The target is a tetratricopeptide repeat protein 1-like from Pentapetalae, possibly just one domain of it: MHLNKEKYDNTVKECTKALDLNPVYIKALVRRGEAHEKLEHFEEAIADMKKILEIDPSNDQARKAIRRLEPLAAEKREMMKR

The starting design is a minibinder of 72 residues: MSVEEVLERMSDSERAAAIRIVSEKESKGLSFDDALEAAVEELYSELKGEDFEDHLIAVFIIVMEQAQKEAQ

The site is a mostly helical face of the target. C15, A18, L21, Y25 and A28 offer a largely nonpolar patch, while K7, N10, E14, K17, K27 and R31 supply polar and charged groups. The binder lays its fourth helix across this face, with further contacts from its first and third. Every structure and every effect on binding that we discuss is computed, and none is measured. Each trial mutates the best binder so far, which we call the baseline.

We begin with E4S/E37D. Binder E4 hydrogen-bonds to target N10 but sits near the like charge of target E14, and binder E37 forms a salt bridge with target K27. The mutant is predicted to bind more tightly and becomes the baseline. S4 hydrogen-bonds to both N10 and E14, the binder's backbone at positions 3 and 4 engages N10, and D37 keeps the bridge. Relief of charge repulsion is a plausible reason, though this trial cannot separate the two mutations.

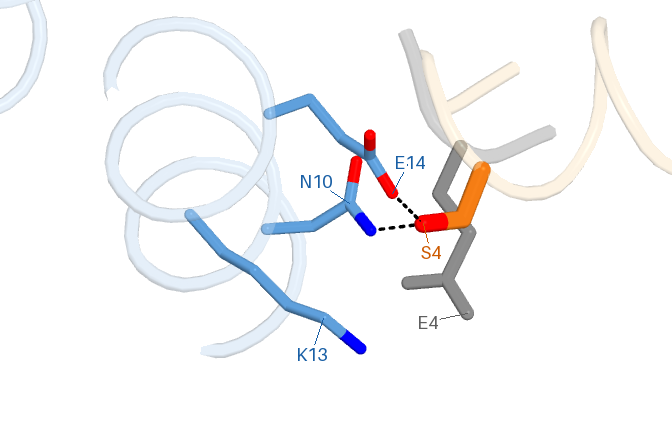
E4S beside target N10, K13 and E14, with the old side chain gray, the new one orange and target residues blue. These views use one predicted model apiece and draw its polar contacts as dashes; the text goes by what most predictions agree on, which may be fewer bonds.

Next comes S2V/E50W. Binder S2 rests against target N10, while binder E50 pairs with target K7 and R31 and hydrogen-bonds to Y8. The change is expected to reduce affinity sharply. V2 touches K7 and W50 lies against R31 and E34, but the salt bridges at position 50 are gone, as are the first helix's hydrogen bonds to N10. Nonpolar contact seems a poor substitute for these polar links.

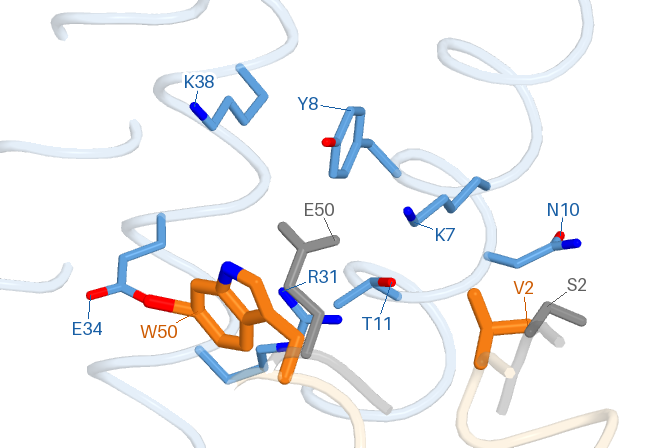
E50W and S2V with target K7, Y8, N10, R31 and E34.

E50I changes only that glutamate, the partner of target K7, Y8 and R31. This binder is predicted to bind more weakly. I50 scarcely reaches R31, and the binder's backbone hydrogen bonds to target N10 also disappear. Isoleucine offers neither charge nor a hydrogen-bonding group, which probably accounts for the loss.

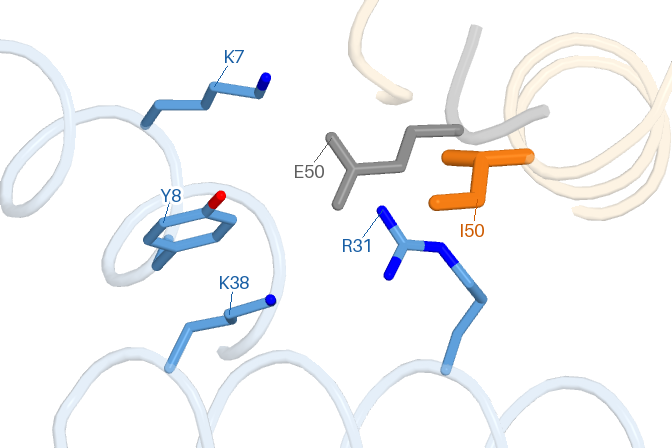
E50I with target K7, Y8 and R31.

E50L/D54Q replaces the same glutamate together with binder D54, which also forms a salt bridge to target R31. The prediction is for much weaker binding. No reliable bound arrangement emerges, so we have no new contacts to inspect, but removing both negative charges beside R31 is a likely cause.

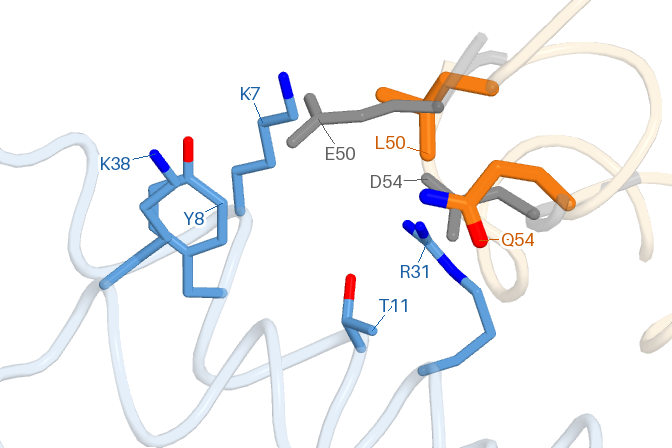
E50L and D54Q near target K7, Y8 and R31.

With D54T, we change only the aspartate that pairs with target R31. Expected affinity falls steeply. T54 still hydrogen-bonds to R31, but the salt bridge is lost, along with the binder's backbone bonds to target N10. A neutral hydrogen bond apparently cannot stand in for the charge.

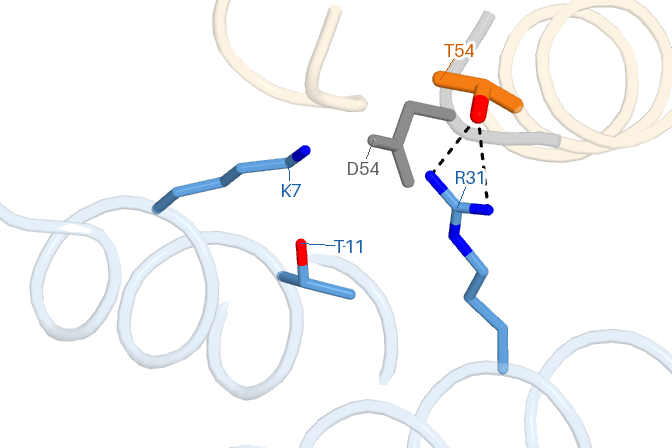
D54T with target K7, T11 and R31.

Now take L7M/E50P. Binder L7 only grazes target E14, whereas E50 holds target K7, Y8 and R31. The pair is expected to reduce affinity greatly, and the binder cannot be placed with confidence. Proline removes the charge and may disturb the fourth helix, although we cannot exclude a contribution from M7.

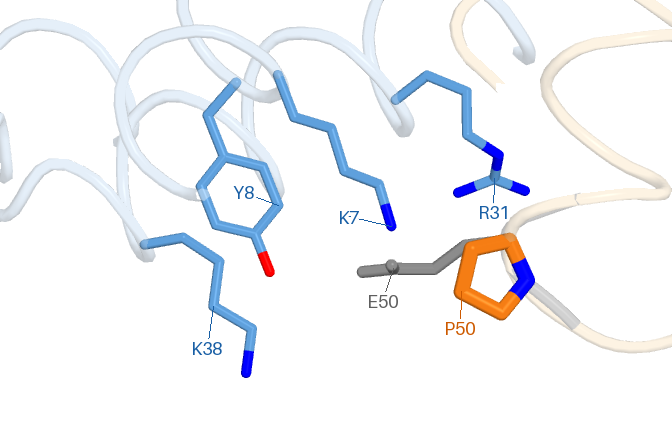
E50P near target K7, Y8 and R31.

F60W takes us to the nonpolar patch, where binder F60 lies against target A18, N22 and Y25. The mutant is predicted to bind far more weakly. Its position on the target is uncertain, so we can only infer that the larger ring is hard to accommodate.

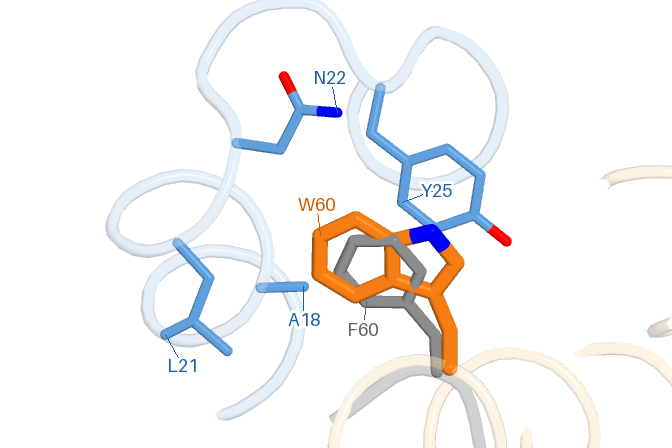
F60W with target A18, L21, N22 and Y25.

Then we have D54Q alone, again at the aspartate bridging to target R31. Here too, much weaker binding is predicted, with no dependable model of the complex. Glutamine is longer and uncharged, and like threonine it cannot form a salt bridge. This mutation is evidently costly even with binder E50 intact.

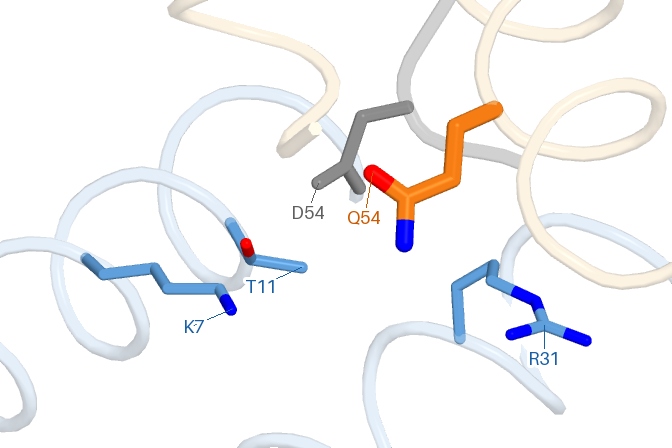
D54Q near target K7, T11 and R31.

In I57V/M64L, binder I57 starts out against target C15 and A28, and binder M64 against target L21. A large drop in affinity is expected. V57 keeps C15 but no longer reaches A28, while L64 still touches L21. These modest changes in contact do not explain so large an effect, and we cannot assign it to either mutation.

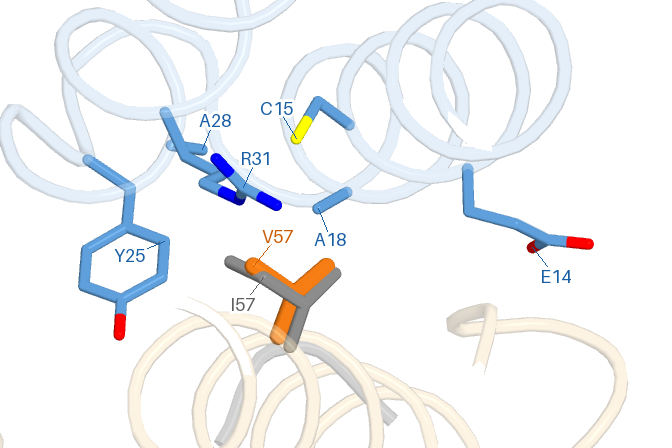
I57V with target C15, A18, A28 and R31.

D54V/L56G alters the binder's aspartate at target R31 and the leucine resting on target K27. The result is predicted to bind much more weakly. V54 hardly meets R31, G56 only brushes target Y25, and the first helix's backbone bonds shift from target N10 to E14. The lost charge fits the earlier results at position 54, and glycine may add to the cost by removing packing and loosening the helix.

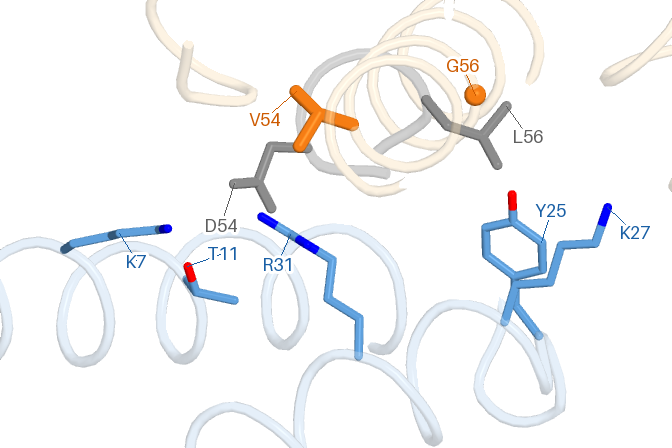
D54V and L56G with target Y25, K27 and R31.

E50Q/D54Y puts neutral side chains capable of hydrogen bonding in place of both acids that bind target R31. This is expected to reduce affinity severely, and no convincing complex is obtained. The basic patch on the target seems to need negative charge, beyond polarity alone.

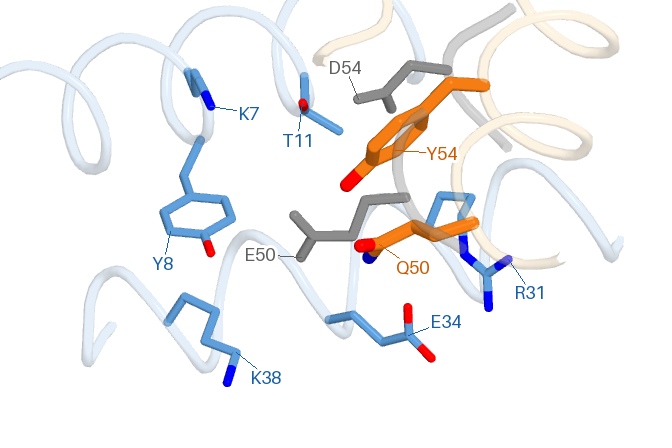
E50Q and D54Y near target K7, Y8 and R31.

The next mutation is M64F, at the binder methionine that touches target L21. It is expected to enhance affinity, and we carry it forward. F64 contacts both L21 and N22 on the target, and binder F60 now meets L21 too. A broad, rigid ring probably covers this end of the patch better than a flexible methionine.

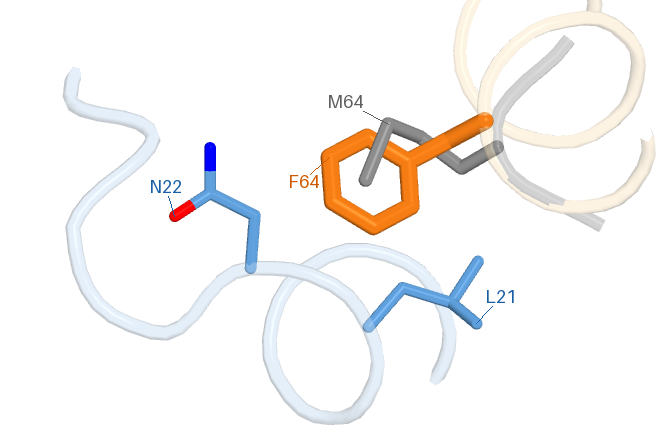
M64F with target L21 and N22.

S4E restores the original residue where binder S4 hydrogen-bonds to target N10 and E14. Binding is predicted to be weaker. E4 keeps the bonds to N10, but trades the one to E14 for a close approach of like charges. This supports the idea that serine contributed to the gain in the first trial.

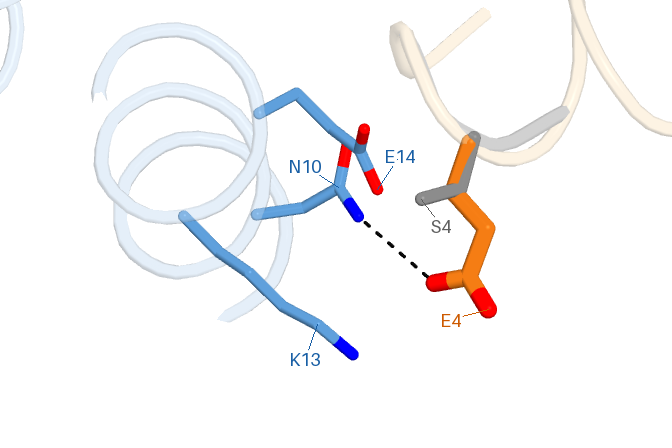
S4E with target N10, K13 and E14.

Nearby is S2T/V3I. Binder S2 touches target N10, and binder V3 lies against target E14 while its backbone bonds to N10. This pair is predicted to bind more tightly, giving us a new baseline. The existing contacts at both positions survive, and I3 also reaches target T11. Elsewhere, binder D54 gains a salt bridge to target K7, while binder E53 loses its bridge to R31. Fuller packing may be responsible, but neither mutation is tested alone.

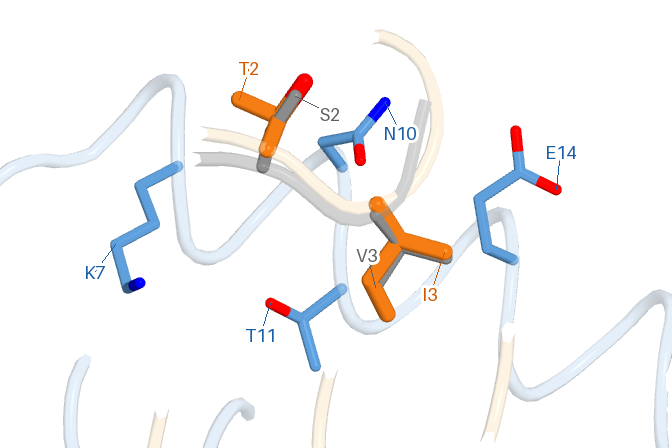
V3I and S2T with target K7, N10, T11 and E14.

We turn to E53R/F60A. Binder E53 now makes only glancing contact with target R31, while binder F60 spans target A18, L21, N22 and Y25. The combination is expected to enhance affinity and becomes the baseline. R53 forms a salt bridge with target E34, despite lying near the positive R31. A60 touches only Y25, but binder F64 now covers the residues F60 used to span. On the binder's third helix, D33 pairs with target K27 and L36 meets Y25. The new charge pair may help, or the smaller residue may let the binder settle differently, and we cannot tell which.

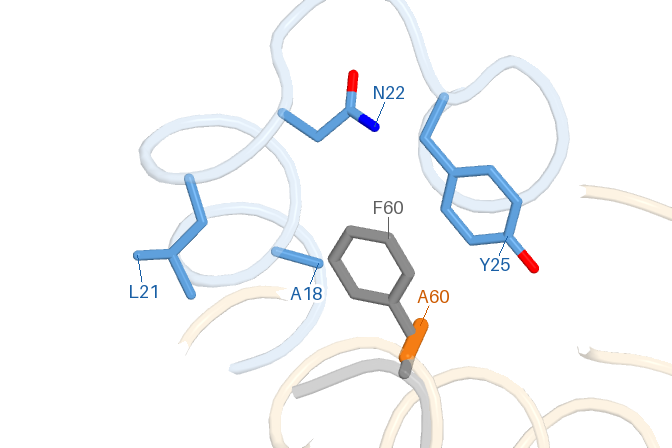
F60A with target A18, L21, N22 and Y25.

Consider S4T/I57V. Binder S4 bonds to target N10 and E14, and binder I57 contacts target C15, A28 and R31. Predicted affinity is essentially unchanged, so the baseline stays. T4 preserves the hydrogen bonds, presumably because it retains a hydroxyl, while V57 again loses A28. Valine is tolerated in this setting, which suggests that the earlier I57V/M64L loss involved L64 or the different surrounding residues.

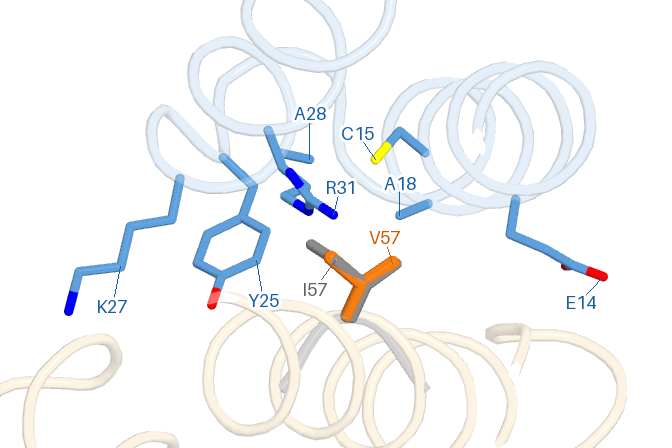
I57V with target C15, A28 and R31.

In E50D/E65P, binder E50 has been holding target Y8 and R31, while binder E65 pairs with target K17 and touches L21. The mutant is predicted to bind more weakly. D50 keeps the bridge to R31, but loses Y8 and lies near the like charge of target E34. P65 retains L21 and gives up K17, and binder Q68 gains a hydrogen bond to the backbone of L21. Either the shorter acid or the uncharged, helix-straining proline could be responsible.

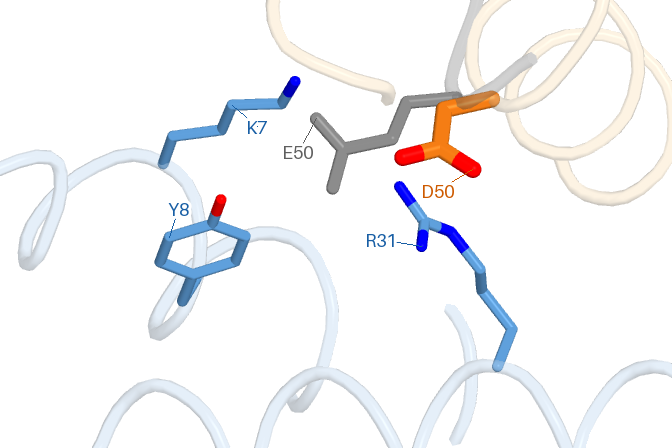
E50D with target K7, Y8 and R31.

F32L/I61V changes binder F32, which barely reaches target N22, and binder I61, which lies against target E14, K17 and A18. Affinity is expected to stay about the same, and we keep the baseline. L32 remains peripheral, while V61 holds K17 and A18 but loses E14. Binder I57 picks up that contact, perhaps compensating.

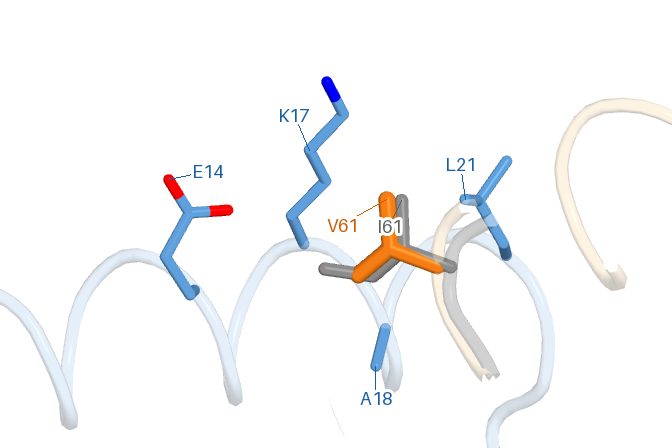
I61V with target E14, K17, A18 and L21.

The best design overall is therefore the one reached with E53R/F60A. It carries S2T/V3I/E4S/E37D/E53R/F60A/M64F, has a confidently modelled interface, and is predicted to bind far more tightly than the starting design.

Its sequence is: MTISEVLERMSDSERAAAIRIVSEKESKGLSFDDALDAAVEELYSELKGEDFRDHLIAVAIIVFEQAQKEAQ

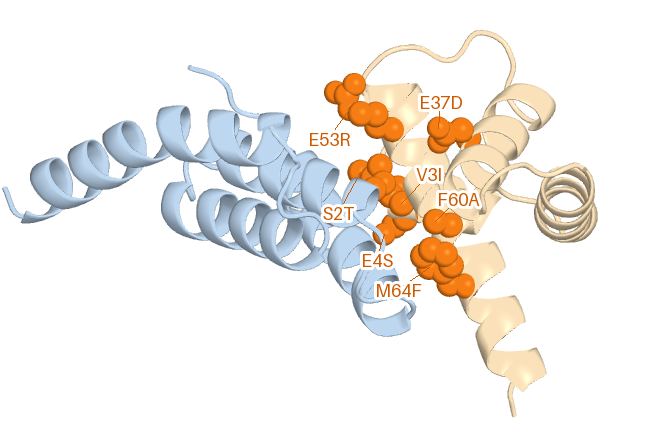
The final complex, with the target pale blue, the binder pale orange and side chains that differ from the start shown as orange spheres.

So what does this target want? Most clearly, the predictions favor glutamate at binder position 50 and aspartate at 54, facing the target's K7, Y8 and R31. They favor a small hydroxyl side chain at position 4 for target N10 and E14, with threonine and isoleucine at 2 and 3 as a pair. Over the target's nonpolar patch, they favor branched hydrophobic residues at 57 and 61 and phenylalanine at 64. With that ring present, alanine at 60 does well in combination with arginine at 53, which reaches target E34. The best design also keeps acids at 33 and 37 and leucine at 56 for target K27, and glutamate at 65 for target K17, though their individual contributions are untested. The predictions argue against neutral replacements at 50 or 54, glutamate at 4 and tryptophan at 60, and, less directly, against glycine or proline in the fourth helix.